The target, a tRNA-intron lyase from Tubulinosematidae (possibly one domain of it): MDDELIKYKLNRVREYFEKRLFIVKDGLKYGCDFILYTDDPSKVHSKYAVLVDRGQNLLNIMAVQRVINTVRKVLIFVYFFNEEIIITKIERFNL

The starting nanobody: DVQLQASGGGSVQAGGSLRLSCVASQNIFIRSSMGWYRQVPGSQRERVALIFIFLSSAAGSVEGRFTISRDNAKNSIYLQMNNLKPEDSAVYYCRALDNNDYWGQGTQVTVSS

The predicted pose of the binder on its target:
């Protein structure tokens, strides 16, 4: 995926959550794009990590999910369909 | 035009429970951020809980005691308030935000020692 396209999508997703009253922080240390807070980080713990679709294979997404689950967060996967942002929850993988 | 109606307030002794409800006049909850706020006279409103789709959280001061939930079929959100303390006494307001910012009328919660 083109670096400029990824930057555009990340900005769109950041704005999406900020308009909905979330505080959006960098998620790099968790292997994800963002960490979401529902209030000032000094007042609440982050519960959600966001990974924006860029064509990752399933094994990479599963690896991120395991890391995020270990730190008691929920992984949110975000993709675009017809210019519309779609968000989904990535649950614990049970086979 | 959308109207929000909050209810379920009342008086309760410390350690008690209350469940607040907020009903919207139209189906706006699918894409709205919804929340509960509270205000004590002379202070600014403070956020108590936020919910958007399946993402939800409560403020740190009430974490573990208050839970926000929603029922899209009933156009409603709820605030389950457990182990209430006197400092939880306030007027509680619900809010819905999409392209417009809607606030309900308040419902009074009074917790006595």

The site combined a helical stretch of the target (Tyr16 to Arg20), loop residues including Leu21, Phe22, Thr38 and Lys43, and strand residues including Tyr48, Ile76 and Ile87 to Lys89. The nanobody met it mostly through CDR2, with further contacts from CDR1, CDR3 and the framework. Numbering is sequential along each chain, with no antibody scheme applied.

All structures and binding outcomes here were computational predictions, and none was measured. Each mutant was built on the best design up to that point, called the parent sequence, and compared with it. Edits are always in the nanobody, and target residues are identified as such.

## Mutant 1: Ser57Arg

Ser57 in CDR2 lay against target Thr38 and hydrogen-bonded to it. With arginine there, the mutant underperformed in silico and was dropped. No reliable binding arrangement emerged, so its contacts could not be read. A long, positive side chain was probably hard to accommodate so close to the target, particularly with target Lys47 nearby.

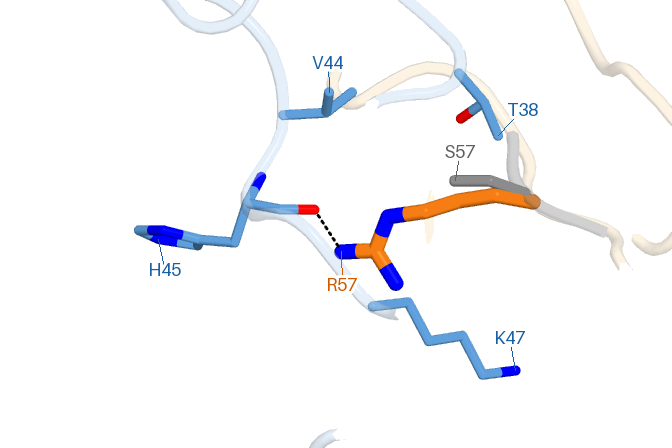
Ser57Arg near target Thr38, Val44, His45 and Lys47, with the old side chain gray, the new one orange and target residues blue. Only one of the repeated predictions is pictured each time, with dashes for its possible hydrogen bonds; the text follows the consensus of the predictions, so the two can differ.

## Mutant 2: Leu55Ile

Leu55 in CDR2 rested on target Phe22, Tyr48 and Ile76. Swapping it for its isomer left the modelled interaction about as strong, and leucine stayed. Isoleucine reached the same residues, suggesting that this hydrophobic patch accepted either branching pattern.

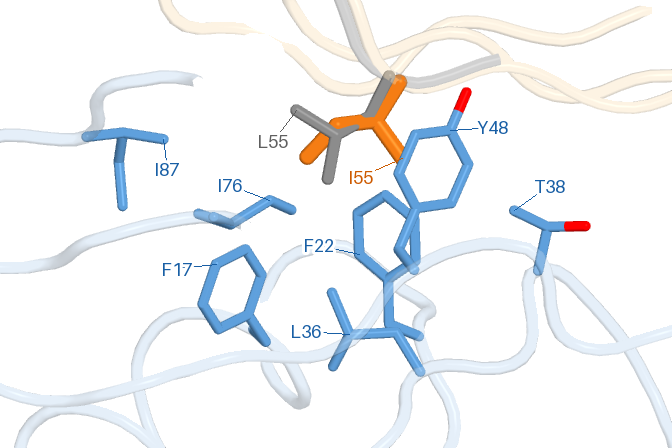
Leu55Ile among target Phe17, Phe22, Tyr48, Ile76 and Ile87.

## Mutant 3: Ser33His

Ser33 in CDR1 sat against target Arg20 and hydrogen-bonded to its backbone. The modelled interaction got weaker with histidine, so the edit was discarded. The complex could not be placed with confidence. Histidine can form hydrogen bonds too, but its ring may have been too large for a position so near the target's main chain.

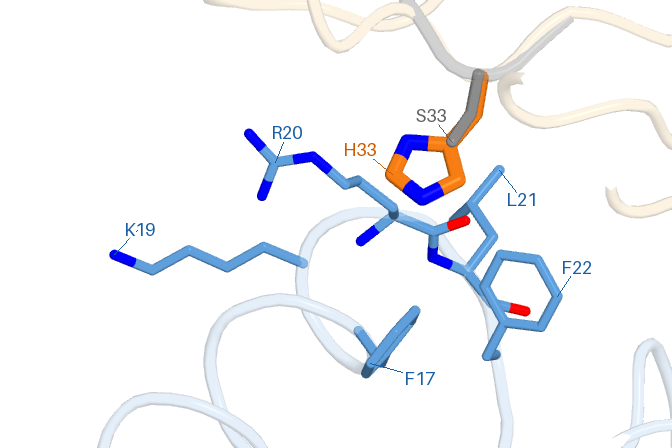
Ser33His laid onto the parent's pose, beside target Lys19, Arg20, Leu21 and Phe22.

## Mutant 4: Ser33Trp/Phe54Thr

This pair replaced Ser33, the partner of target Arg20, and Phe54 in CDR2, which covered target Ile76, Ile87, Thr88 and Lys89. It underperformed the parent sequence in silico, and neither edit was kept. Again there was no dependable pose. Crowding at position 33 and lost hydrophobic surface at 54 were both plausible, but this mutant could not separate them.

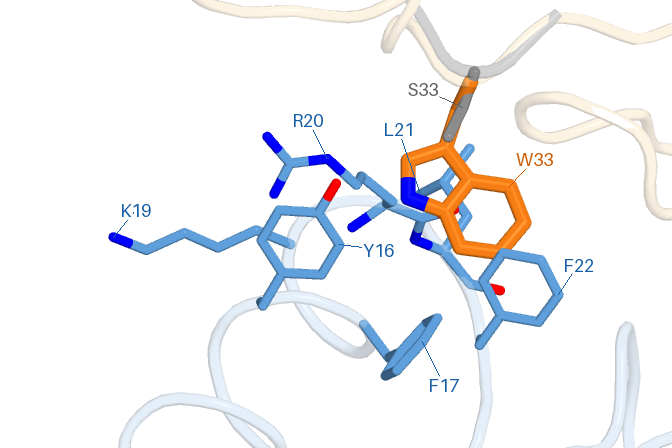
Ser33Trp laid onto the parent's pose, near target Tyr16, Arg20, Leu21 and Phe22.

## Mutant 5: Leu97Val

Leu97 in CDR3 touched target Leu21. Shortening it to valine made the modelled interaction stronger, and this mutant became the parent sequence. Valine kept the Leu21 contact, while the backbone of nanobody Arg31 gained a hydrogen bond to target Arg20. The more compact side chain may have let neighbouring CDR1 settle closer to the helix.

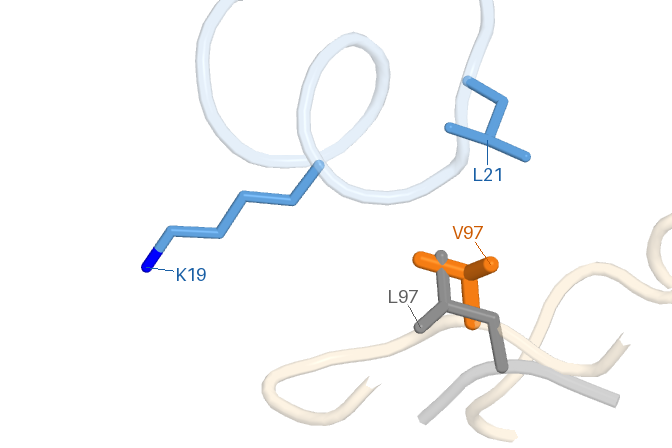
Leu97Val next to target Lys19 and Leu21.

## Mutant 6: Phe54Trp

In the new parent sequence, Phe54 lay across target Ile76, Ile87 and Lys89. Tryptophan underperformed it in silico and was not retained. The larger ring kept those partners and also reached target Thr88, so the contacts did not explain the loss. It may have fitted the strand surface less comfortably despite touching more of it.

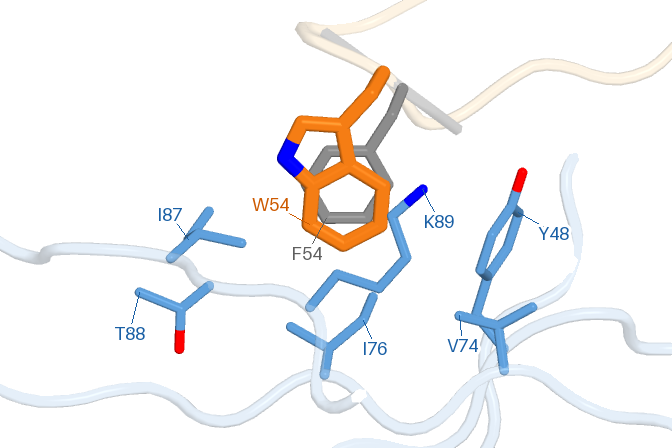
Phe54Trp against target Ile76, Ile87, Thr88 and Lys89.

## Mutant 7: Ser33Trp

Here tryptophan alone replaced the serine bonded to the backbone of target Arg20. The modelled interaction got much weaker, and the parent sequence stood. No credible pose was found. This edit was therefore damaging without any change at position 54 and, together with the histidine result, pointed to little room at position 33.

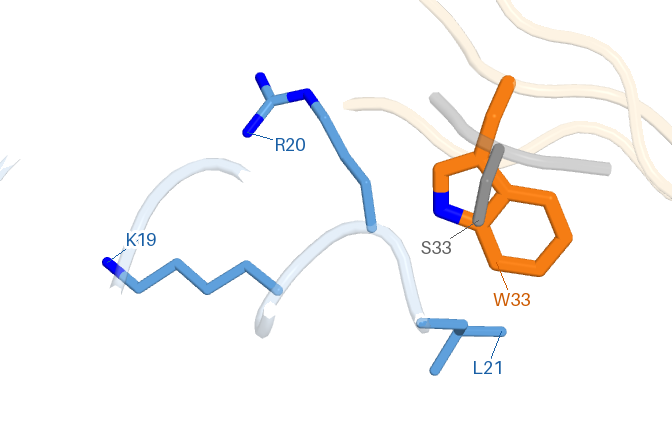
Ser33Trp beside target Lys19, Arg20 and Leu21.

## Mutant 8: Ile30Ser/Val97Leu

Ile30 in CDR1 only grazed target Tyr16, while Val97, here returned to leucine, touched target Leu21. The combination underperformed in silico and was set aside. Ser30 made no lasting contact. Leu97 still met Leu21, but nanobody Arg95 no longer did, and the bond from nanobody Arg31 to target Arg20 disappeared. This looked like mutant 5 in reverse, making leucine the likelier cause, although Ser30 could have contributed.

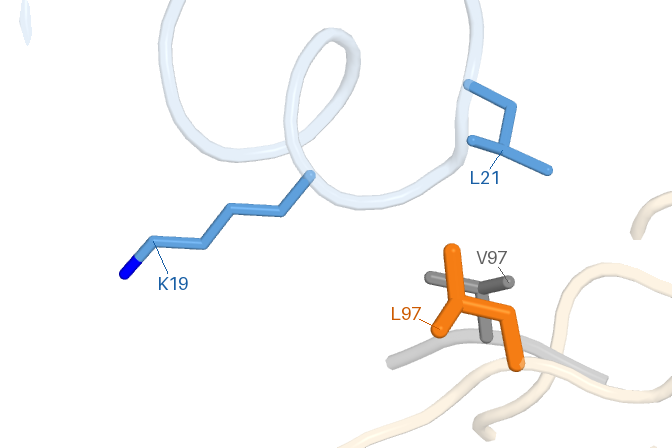
Val97Leu next to target Lys19 and Leu21.

## Mutant 9: Ile30Met/Leu55Phe

These edits changed Ile30, at the fringe of target Tyr16, and Leu55, on target Phe22, Tyr48 and Ile76. Predicted binding was essentially unchanged, so neither was adopted. Met30 stayed marginal, whereas Phe55 additionally reached target Phe17, Leu36 and Ile87. Elsewhere, nanobody Leu50 lost target Leu21, Phe54 lost target Ile87, and Gly60 lost its backbone bond to target Lys43. The gains from the ring may have been offset by displacing its neighbours.

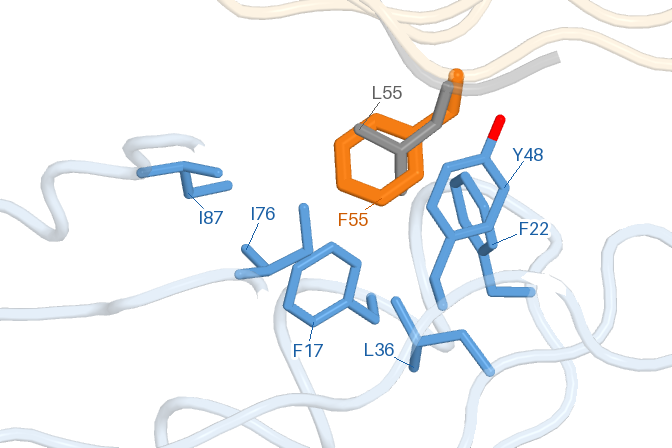
Leu55Phe among target Phe17, Phe22, Leu36, Tyr48, Ile76 and Ile87.

## Mutant 10: Ser33Thr/Ser57Gly

Both serines made hydrogen bonds, Ser33 to the backbone of target Arg20 and Ser57 to target Thr38. The double mutant outperformed the parent sequence by a wide margin in silico and replaced it.

Thr33 preserved the Arg20 bond and also packed against target Leu21, plausibly through its extra methyl group. Gly57 gave up its bond and only brushed target Thr38 and Lys47. Also lost were the backbone bonds from nanobody Arg31 and Gly60 and the contact between nanobody Arg95 and target Leu21. Better filling at 33 or a more relaxed CDR2 backbone could have outweighed those losses, but neither edit was tested alone.

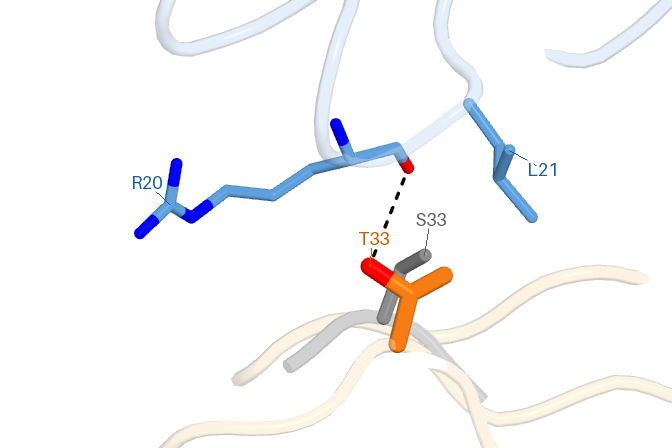
Ser33Thr beside target Arg20 and Leu21.

## Mutant 11: Phe52Val/Ser56Ala

In CDR2, Phe52 nestled against target Tyr16, Arg20 and Phe22, and the backbone of Ser56 hydrogen-bonded to target Lys47 and Tyr48. Replacing both greatly weakened the modelled interaction, and the pair was rejected. The prediction settled on no trustworthy arrangement. Since alanine can make the same backbone bonds, losing the aromatic ring was the more obvious suspect, though serine may also have helped shape the loop.

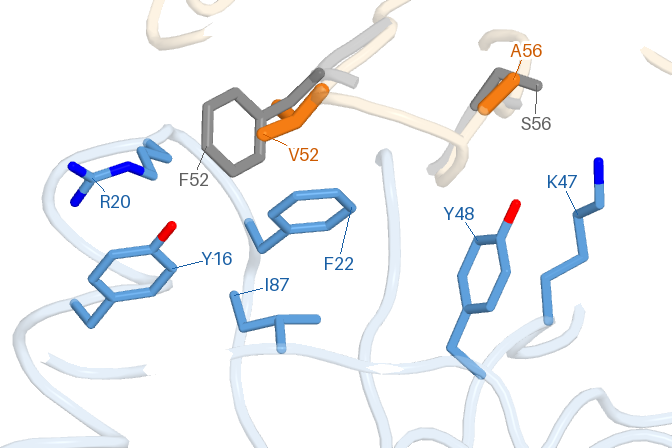
Phe52Val/Ser56Ala with target Tyr16, Arg20, Phe22, Lys47 and Tyr48.

## Mutant 12: Phe29Val

Phe29 in CDR1 had no persistent contact with the target. The valine mutant outperformed in silico and became the next parent sequence. Val29 did not engage the target either, but in the nanobody framework Arg47 now touched target Asp39, and Gly60 regained its backbone bond to target Lys43. The effect was presumably indirect, perhaps through the shape of CDR1, and the contacts did not show how it arose.

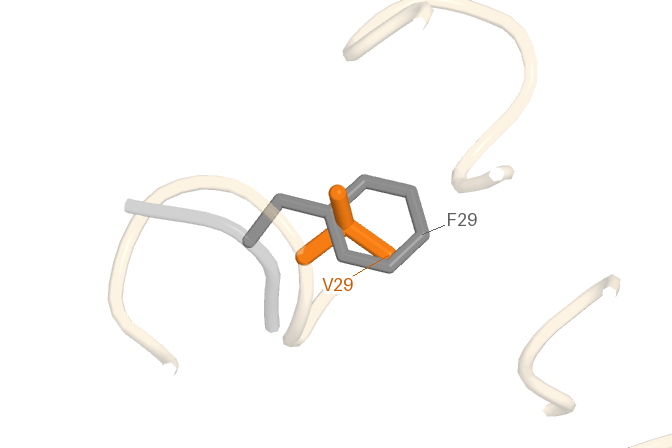
Phe29Val, with no target residue close enough to draw.

## Mutant 13: Ile30Ser/Asp98Leu

Neither Ile30 in CDR1 nor Asp98 in CDR3 was in steady contact with the target at this stage. The mutant performed on a par with the parent sequence in silico and was not carried forward. Both new side chains stayed off the interface. That tolerance of Ser30 added some support for attributing the loss in mutant 8 to Leu97.

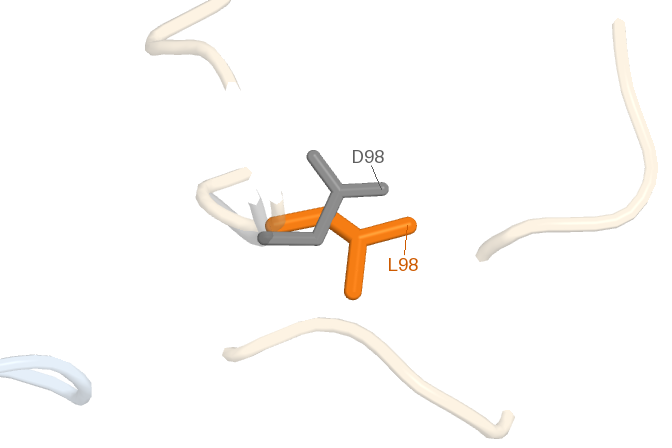
Asp98Leu, with no target residue within drawing range.

## Mutant 14: Ile53Gly

Ile53 in CDR2 leaned on target Ile87. Removing its side chain made no appreciable difference to the modelled interaction, and isoleucine remained. Glycine lost the contact, which suggested that it had been worth little, perhaps because nanobody Phe54 also covered Ile87.

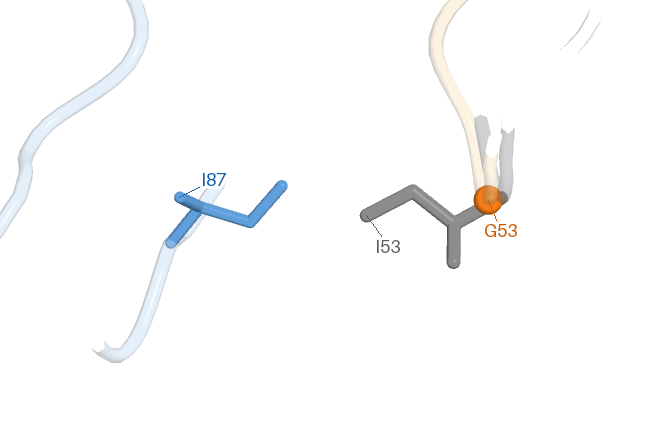
Ile53Gly beside target Ile87.

## Mutant 15: Asn99Gly

Asn99 in CDR3 had no regular partner on the target. With glycine, predicted binding held level, and the parent sequence was retained. Gly99 found no partner either, consistent with this part of the loop lying outside the interface.

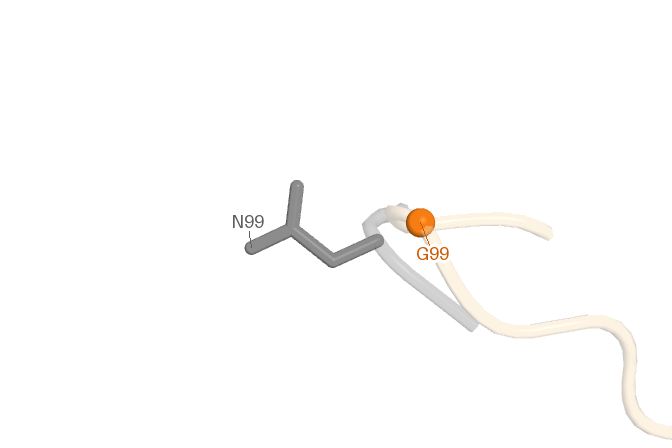
Asn99Gly, with no target residue near enough to show.

## Mutant 16: Asp98Leu

Asp98, which made no stable target contact, was now changed on its own. The modelled interaction got neither stronger nor weaker, so aspartate stayed. Leucine also remained clear of the target, and apparently neither charge nor hydrophobicity mattered much here. This made it unlikely that mutant 13 had concealed opposing effects.

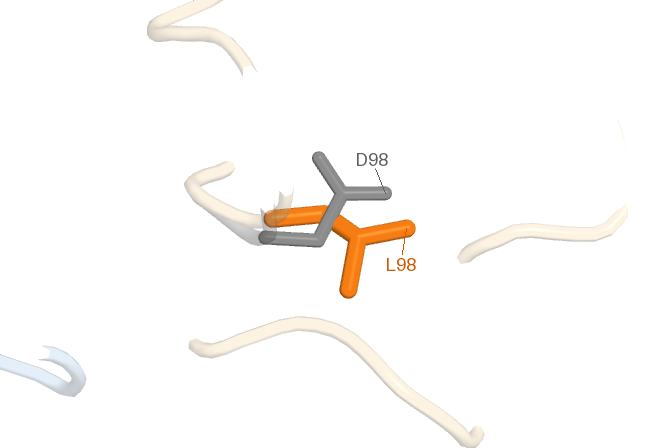
Asp98Leu, with no target residue close enough to appear.

## Mutant 17: Ile30Ser/Ala58Gln

Ile30 was off the interface, and Ala58 in CDR2 lightly touched target Thr38 and Val44. In silico the pair roughly matched the parent sequence, which was kept. Ser30 again contacted nothing consistently. Gln58 extended to target Lys47, but all its contacts were faint, as expected for a position on the rim.

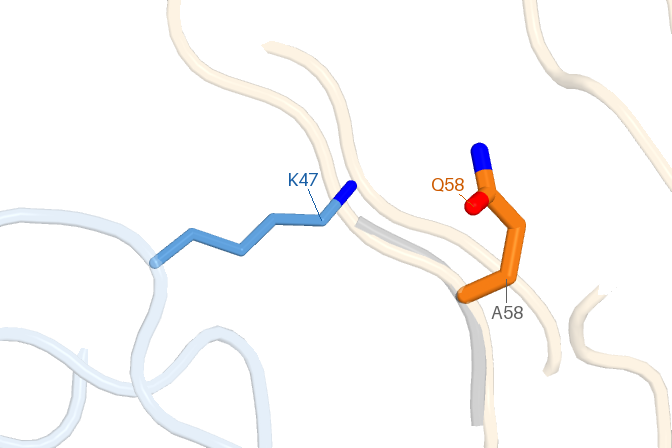
Ala58Gln near target Lys47.

## Mutant 18: Leu55Glu

By now Leu55 packed among target Phe17, Phe22, Tyr48 and Ile76. Glutamate weakened the modelled interaction and was not taken forward.

Glu55 formed a salt bridge with target Lys47 and both touched and hydrogen-bonded to Tyr48, but it left the rest of the patch, and the nanobody shifted. Its Phe52 picked up target Leu21 and Thr38, and its Ile53 reached target Tyr16. Meanwhile nanobody Arg47 lost target Asp39 and its bond to the Leu21 backbone, and Leu50 lost target Phe22. Burying a carboxylate is costly, and the new polar contacts apparently could not repay the lost hydrophobic packing.

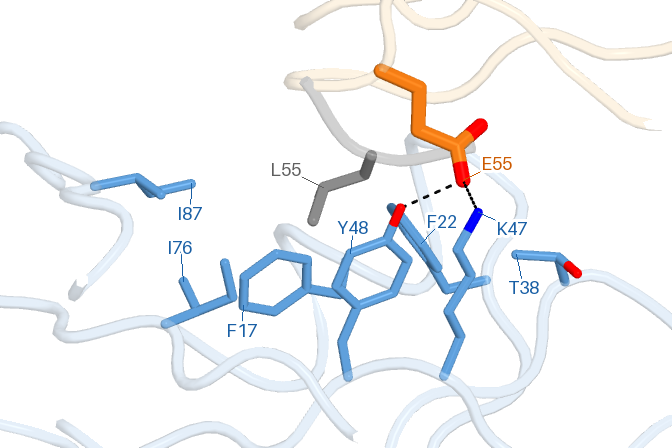
Leu55Glu with target Phe17, Phe22, Lys47, Tyr48 and Ile76.

## Mutant 19: Leu55Thr/Ala58Lys

This pair altered Leu55, in that same hydrophobic patch, and Ala58, at the edge of target Thr38 and Val44. It underperformed badly in silico and was discarded. Thr55 only skimmed target Tyr48, Lys58 held no contact, and the nanobody again moved. Its Phe52 and Ile53 found new partners, but Thr33 lost target Leu21 and Arg47 lost its bonds to the backbone of target Leu21 and Thr38. Threonine was probably too small and polar to fill the patch, although a lysine near target Lys47 may have added to the damage.

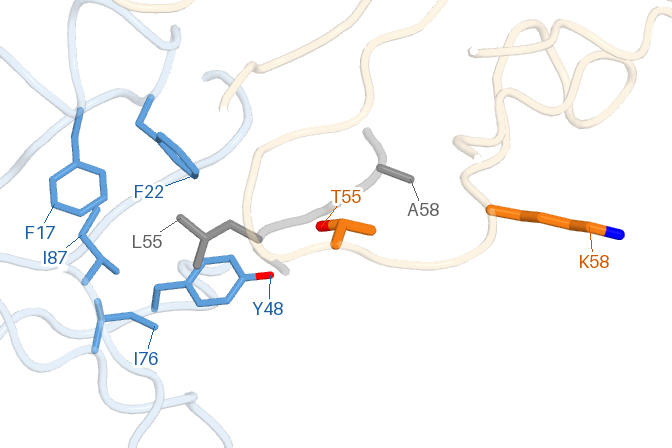
Leu55Thr/Ala58Lys with target Phe17, Phe22, Tyr48, Ile76 and Ile87.

## The final design and the target's preferences

The best design came from mutant 12 and carried Phe29Val/Ser33Thr/Ser57Gly/Leu97Val. It far outperformed the starting nanobody in silico, and its interface was predicted with confidence.

Final sequence: DVQLQASGGGSVQAGGSLRLSCVASQNIVIRSTMGWYRQVPGSQRERVALIFIFLSGAAGSVEGRFTISRDNAKNSIYLQMNNLKPEDSAVYYCRAVDNNDYWGQGTQVTVSS

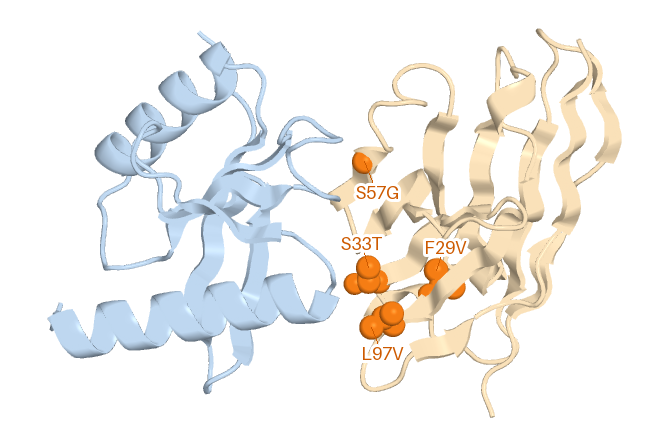
The whole final complex, with the target pale blue, the nanobody pale orange and side chains that differ from the start as orange spheres.

The predictions favored a hydrophobic CDR2 core over target Phe17, Phe22, Tyr48 and Ile76. Nanobody position 55 needed a sizeable nonpolar side chain: leucine, isoleucine and, in a double mutant, phenylalanine performed similarly. Phenylalanine was preferred to tryptophan at 54, and the ring at 52 looked worth keeping, though it was never changed alone. Around this core, nanobody Leu50, Arg47 and the backbones of Phe54, Ser56 and Gly60 supplied packing and hydrogen bonds. Leu50, Arg47 and Gly60 were never edited.

Where the nanobody approached target Arg20, Leu21 and Thr38, the predictions favored compact residues: a small hydroxyl-bearing side chain at 33, valine over leucine at 97, and threonine at 33 paired with glycine at 57. Valine at 29 helped without touching the target, while the changes tried at 53, 98 and 99 made little difference, as did serine at 30 paired with glutamine at 58.

The things to avoid, on these predictions, were rings at 33, arginine at 57, and charged or small polar residues at 55. Extra contacts, even a salt bridge, did not by themselves make a design better.